# Substitutions in a minibinder against a Rhizobium immunity protein

The target was the Immunity protein 35 domain-containing protein from Rhizobium.

Target sequence: MNTTKKLITLREAREIAISEAKGIIGEFLPKSGIGSILEDEYVENEDCWIFFRNRQTNIPVPNRTIVAHWAFAVSRSGEYLTVPDNYGDAKAIAVQLRRLSAYYKSHDFP

Starting binder sequence: QKYTIKTKELKVPKNSTIKELAELMFDIALKHGFNNIGPPEFSDDSVTEKLVNKKKKKIDIYILKFQ

Structure prediction before any mutation:
């Protein structure tokens, strides 16, 4: 490791993910669900977390269905990345986490 | 501060699934250093996706045209 960038906490990462998620899917959530835009459940590895949209989201078809396929990754240094949503697919999540780690290790941490 | 905005078109197969289009956009975003993908906009023959890098103030708008 050739960087000394400060690591963030889960709480900080979740707040980043909430902020970005509101910009992407916030208009599709029921008003009662805006304060719970993400699932409590998340996945992580040594380099990042992935947060998932609240699964009680009722996203209208046909005009906005692709937004249901986005999830929200945050690196340990606080770098945000929109990623495909593999919620409930443990093998796909494992592959995705490995790909994200390779990405974060090969790019500058600000 | 002012964003640099570029618009690009890609032709995609008529039978592309939404998941395939999401994976395509993610691959492009990683390759070109975009960290945010905005909500899509649909028309009858296309999907528009916005790739954003807030630090570099860059937006690439991809128009995915169904063949």

All structures and binding changes described here were computed, not observed experimentally.

## Candidate 1: A22N, E23M and P39W

What A22N, E23M and P39W produced was tighter predicted binding than the starting design's. In a binder loop, Pro39 had only grazed the target, whereas Trp39 packed against target Ile25, Phe28, Ile59, His69 and Trp70. On the binder's first helix, Asn22 kept contact with target Trp70 but lost His69, and Met23 still met target Pro84.

The large indole plausibly helped by covering hydrophobic surface, though its effect was not isolated. This candidate became the incumbent, the design to beat.

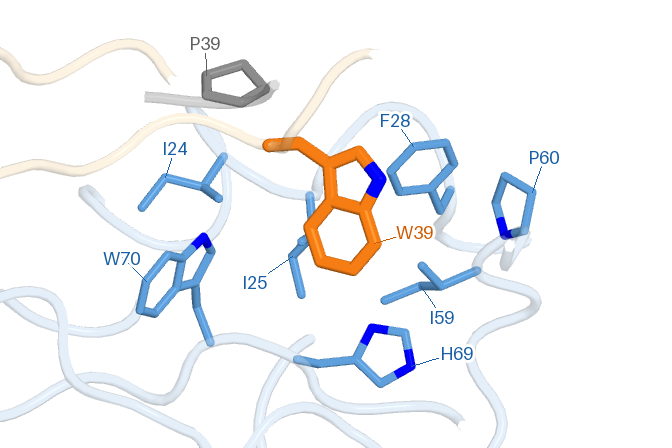
P39W near target Ile25, Phe28 and Trp70, with the old side chain gray, the new one orange and target residues blue. Only one of the repeated predictions is pictured each time, with dashes for its possible hydrogen bonds; a bond that most other predictions lack is treated as absent in the text.

## Candidate 2: N36L

With N36L, predicted binding fell sharply. Asn36, on the binder's second strand, had hydrogen-bonded to target Glu20. Leucine's side chain cannot make that bond and merely brushed target Thr82. The binder's helix also lost its packing against target Leu81, suggesting that the disturbance spread. The incumbent stayed.

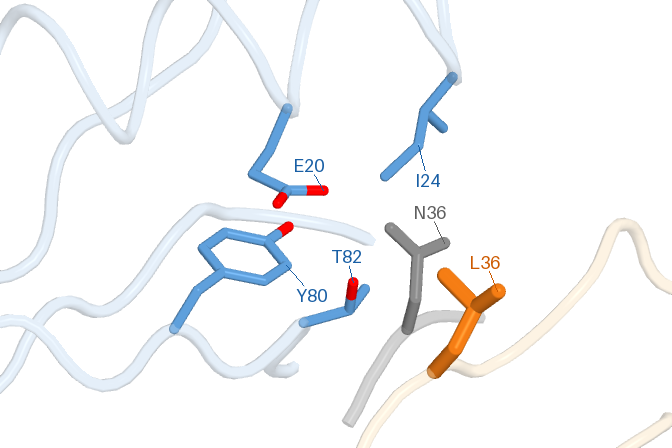
N36L with target Glu20, Ile24, Tyr80 and Thr82.

## Candidate 3: I18F and F42Y

In the model, I18F and F42Y appeared to leave the binder better at binding the target. On the helix, position 18 traded glancing contacts with target Ile66 and Ala68 for equally light ones with Val67 and His69. Position 42, on the third strand, had no steady contact before or after, while binder Asn36 gained packing against target Tyr80. These small differences did not clearly explain the gain. Both substitutions were carried forward.

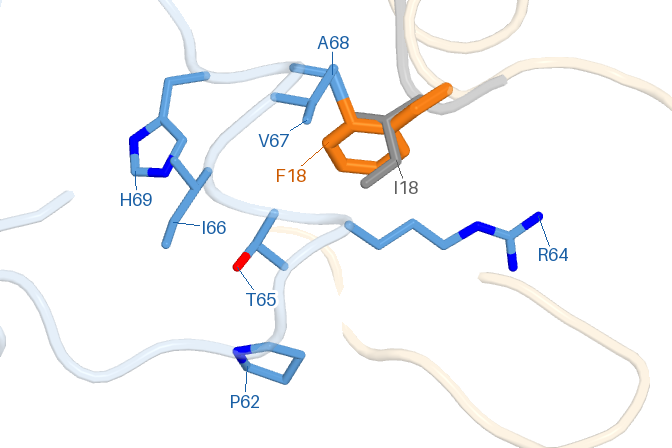
I18F beside the target stretch from Arg64 to His69.

## Candidate 4: F18V, N22M and L30M

The computed verdict on F18V, N22M and L30M was an impaired binder. Binder Val18 packed against target Ile66 and Ala68, and Met22 added target Ala68, His69 and Pro84 to the existing Trp70 contact. Further along the helix, Met30 kept target Tyr103 but lost Leu81. That loss, or removal of the ring at position 18, may have outweighed the new packing. Extra contacts did not guarantee improvement, and the candidate was dropped.

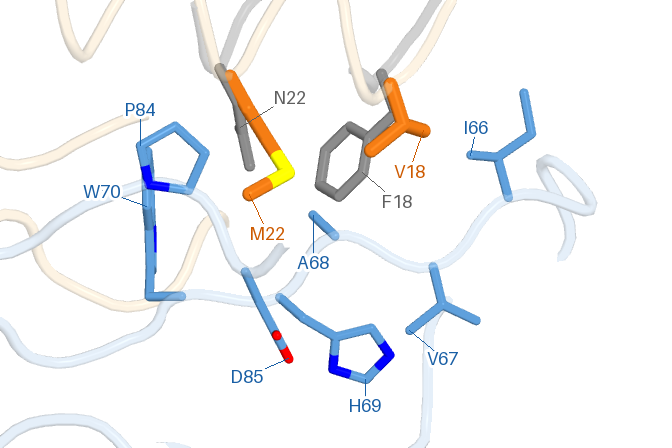
N22M and F18V with target Ile66, Ala68, His69, Trp70 and Pro84.

## Candidate 5: F26M and N36L

The model said F26M with N36L greatly weakened the interface. Binder Phe26 had rested against target Leu81, Val83, Pro84 and Arg99, while binder Asn36 had engaged target Glu20 and Tyr80. The variant could not be placed reliably, leaving its contacts unknown. Because N36L had already been damaging alone, the cost of F26M was unclear. Neither was kept.

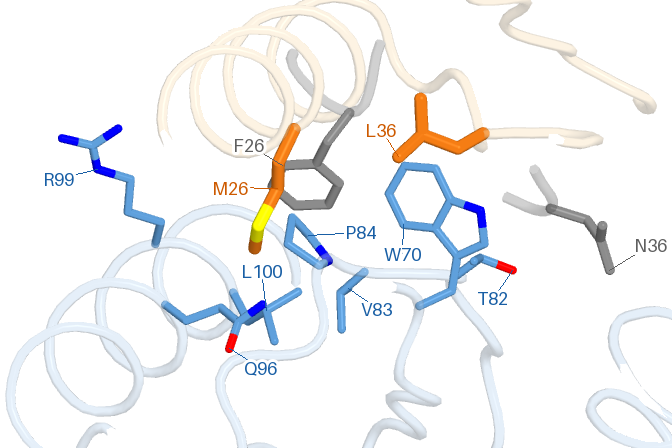
F26M and N36L, with target residues including Thr82, Val83, Pro84 and Arg99.

## Candidate 6: N36L

On the current incumbent, N36L alone was predicted to be strongly affinity-lowering. Leucine preserved the packing against target Tyr80 but gave up the hydrogen bond to Glu20, and neighbouring binder Asn35 lost its bond to the backbone of target Tyr80. Nonpolar contact apparently could not replace these polar links, and the incumbent stood.

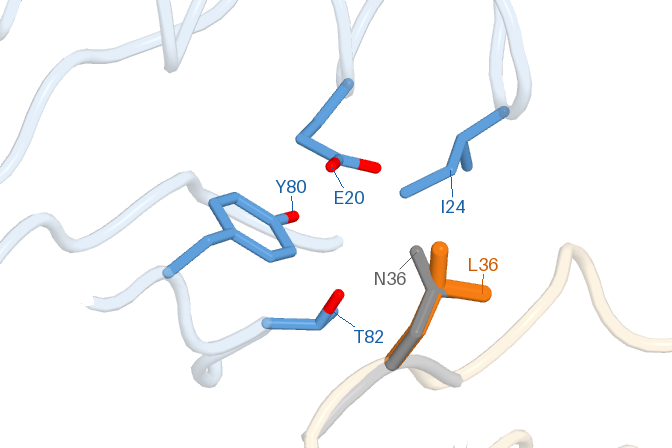
N36L shown against target Glu20, Tyr80 and Thr82.

## Candidate 7: F18I and I37V

What F18I and I37V produced was much weaker modelled binding. Binder Ile18 packed against target Ile66. On the second strand, Val37 still met target Trp70 and Thr82 but lacked isoleucine's backbone hydrogen bond to Thr82. Binder Asn36 gained a bond to that threonine, yet both it and Asn35 lost contacts with target Tyr80.

The shorter side chain may have changed how the strand sat, although F18I could have shared the blame. Both were discarded.

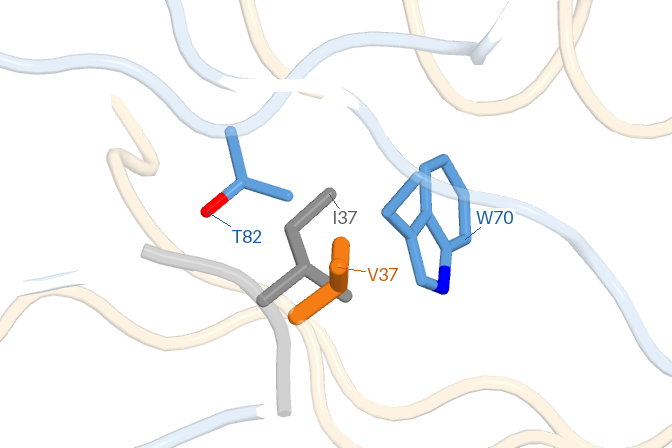
I37V with target Trp70 and Thr82.

## Candidate 8: F18E, L30A and F34W

With F18E, L30A and F34W, expected binding went down steeply. Binder Leu30 had packed against target Leu81 and Tyr103, while binder Phe18 and the loop residue Phe34 had made only light contact. No dependable bound structure emerged. Trimming leucine to alanine could have removed useful hydrophobic surface, but the new charge or bulkier ring might also have mattered. The incumbent remained.

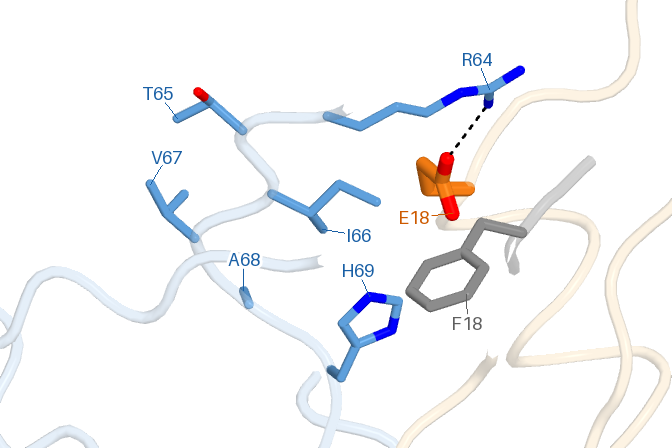
F18E alongside target Arg64, Ile66, Val67 and His69.

## Candidate 9: N22V

N22V appeared, in the model, to make the design a better binder. Asparagine had packed only against target Trp70, whereas valine also reached Ile66 and His69. Binder Met25 and Phe26 joined in against target Trp70, and binder Trp39 exchanged target Phe28 for Gly23.

A compact nonpolar side chain seemed to suit this largely hydrophobic patch. The longer methionine had been tried only alongside other substitutions, so no size limit was established. Val22 entered the incumbent.

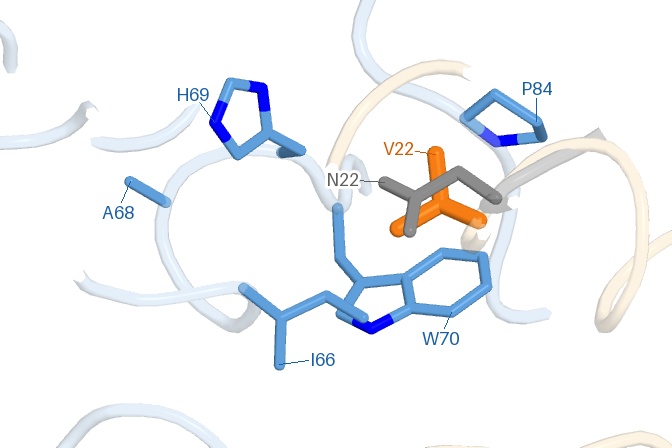
N22V among target Ile66, His69 and Trp70.

## Candidate 10: N35F

For N35F, the predicted verdict was a severely impaired binder. On the second strand, Asn35 had hydrogen-bonded to the backbone of target Tyr80, packed against Leu81 and paired backbone to backbone with Thr82. Phenylalanine only skimmed those residues. Its ring lacks the amide's hydrogen-bonding groups and may have been too bulky for close strand pairing. Asn35 was retained.

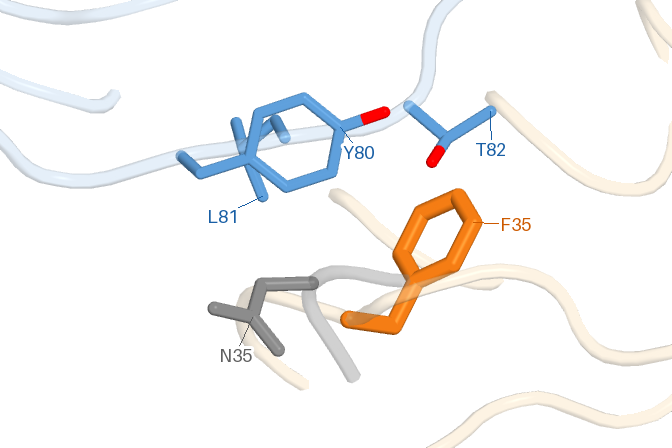
N35F next to target Tyr80, Leu81 and Thr82.

## Candidate 11: M25Q, L30E and F34L

According to the model, M25Q, L30E and F34L weakened the interface drastically. Binder Met25 had lain against target Trp70, Leu30 against target Leu81 and Tyr103, and Phe34 lightly against target Leu81. The variant's placement was too uncertain to assign contacts. Putting polar and charged groups on hydrophobic surface was a plausible cause, since burying them strips away water. None was adopted.

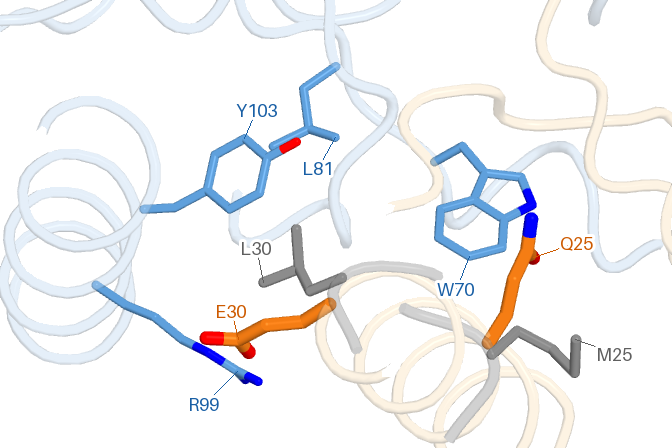
L30E and M25Q, overlaid on the earlier design's pose, with target Trp70, Leu81, Arg99 and Tyr103.

## Candidate 12: L21E and E49Q

The variant with L21E and E49Q was predicted to be affinity-lowering. Helical Leu21 had scarcely reached target Ile66, and its replacement formed a salt bridge with target Arg64. On the binder's fourth strand, Glu49 had packed against target Ile66, while Gln49 only grazed target Trp70. The salt bridge perhaps repaid too little for the lost packing and the loss of a helix leucine. The incumbent held.

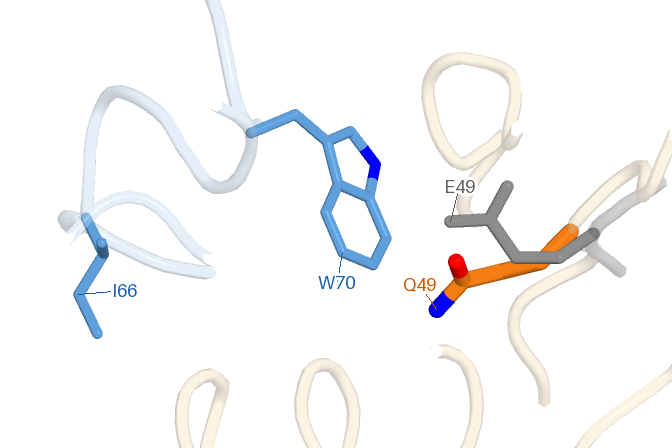
E49Q with target Ile66 and Trp70.

## Candidate 13: N35P and N36E

N35P and N36E produced far weaker computed binding. Binder Pro35 retained the backbone pairing with target Thr82 but lost the bond to Tyr80 and the packing against Leu81. Binder Glu36 still touched target Tyr80, but placed a negative charge beside target Glu20, where asparagine had donated a hydrogen bond. Repulsion and lost bonds probably both contributed, and the pair was rejected.

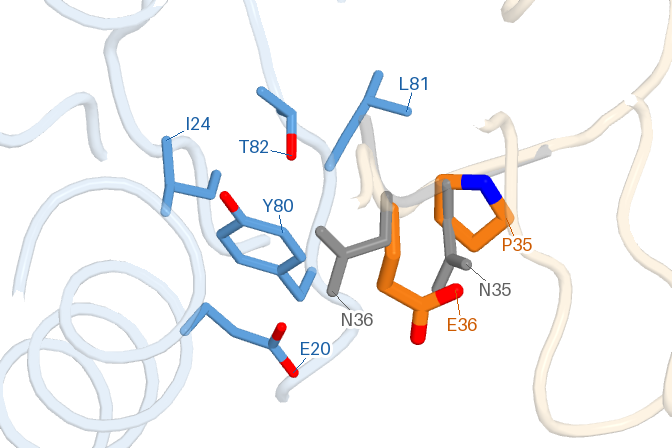
N36E and N35P near target Glu20, Tyr80, Leu81 and Thr82.

## Candidate 14: N36L

When N36L was made alongside the incumbent's Val22, predicted binding dropped heavily. Here Asn36 had bonded to target Glu20 and Thr82 and packed against Tyr80. Leucine made only faint contact with target Trp70 and Thr82, and binder Met25 and Phe26 came away from that tryptophan. The improved helix packing evidently did not make the asparagine dispensable, so it stayed.

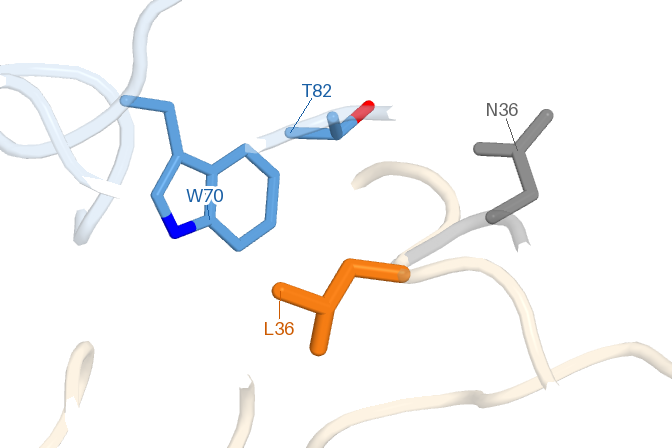
N36L with target Trp70 and Thr82, the old binder superimposed on the new pose.

## Candidate 15: F18I, M23E and N36P

In the model, F18I, M23E and N36P left the design much worse at binding. Binder Phe18 by now lay along target Asn63, Arg64, Thr65, Ile66 and His69, of which isoleucine kept only Ile66 and His69. Binder Glu23 met target Pro84, as methionine had.

Binder Pro36 packed against target Trp70 and Thr82 without asparagine's hydrogen bonds, and binder Asn35 lost its backbone pairing with Thr82 despite forming another bond there. Proline may have distorted the strand, though its share was not isolated. The incumbent was unchanged.

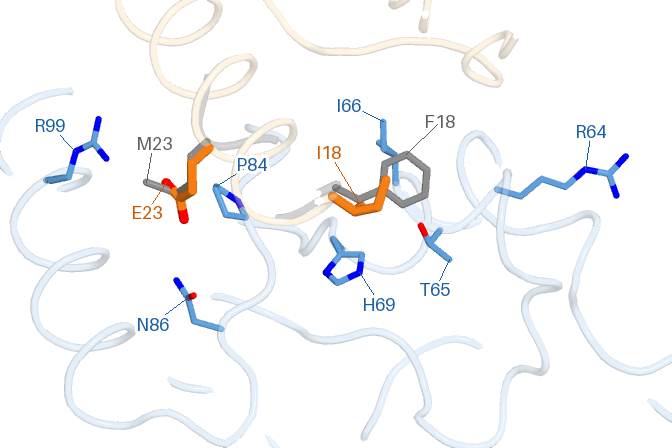
F18I and M23E with target Arg64, Thr65, Ile66, His69 and Pro84.

## Candidate 16: L21A and F26Q

The modelled verdict on L21A and F26Q was a greatly impaired binder. Position 21 lost its slight contact with target Ile66. Binder Gln26 kept target Trp70, Val83 and Pro84 and added a hydrogen bond to the Thr82 backbone, but lost phenylalanine's contacts with Leu81 and Arg99. The bond seemed a poor exchange for aromatic packing, although L21A may also have hurt. Neither was carried forward.

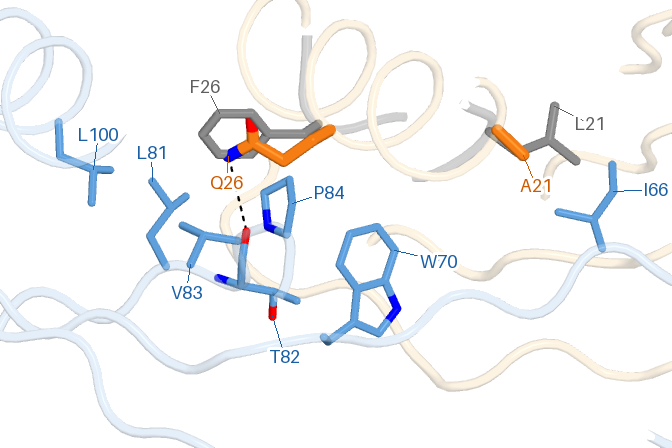
F26Q and L21A with target Ile66, Trp70, Leu81, Thr82 and Pro84.

## The resulting design

Candidate 9 was the best overall, with a confidently modelled interface and far better predicted binding than the start. Its net substitutions were I18F, A22V, E23M, P39W and F42Y.

Final binder sequence: QKYTIKTKELKVPKNSTFKELVMLMFDIALKHGFNNIGWPEYSDDSVTEKLVNKKKKKIDIYILKFQ

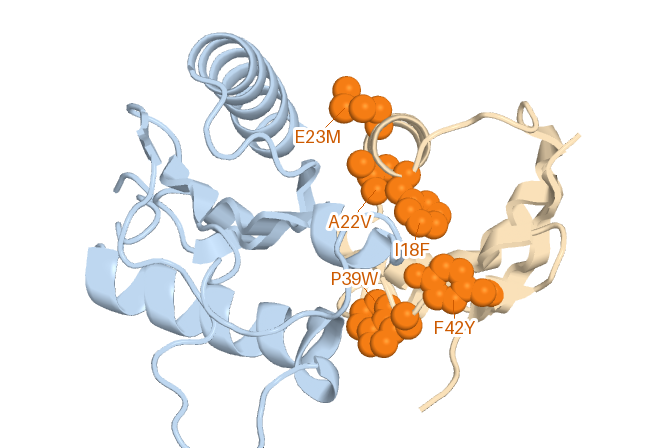
The final complex, with the target pale blue, the binder pale orange and side chains that differ from the start as orange spheres.

## What the target wanted from a binder

The predictions favored a binder strand hydrogen-bonded along target Tyr80 to Thr82. Binder Asn35 and Asn36 had the clearest support, since replacing either alone was very costly, and their small amides reached the target's backbone and Glu20. Beside them, Ile37 packed against target Trp70 and Thr82.

On the helix, the predictions favored nonpolar side chains: Val22 against target Ile66, His69 and Trp70, Phe26 across target Trp70, Leu81, Val83 and Pro84, and Leu30 against target Leu81 and Tyr103. Of these positions, only 22 was changed alone. Aromatics at binder positions 18, 39 and 42 were favored within combinations, and finally contacted target Asn63 to Ile66, Gly23 and Ile24, and Thr65 and Ile66, respectively. Salt bridges from binder Asp27 and Lys54 to target Arg99 and Glu20 were present but untested.

The predictions argued against replacing the strand's asparagines with hydrophobic residues or proline, placing an acid beside target Glu20, and making the helix's hydrophobic face smaller or more polar.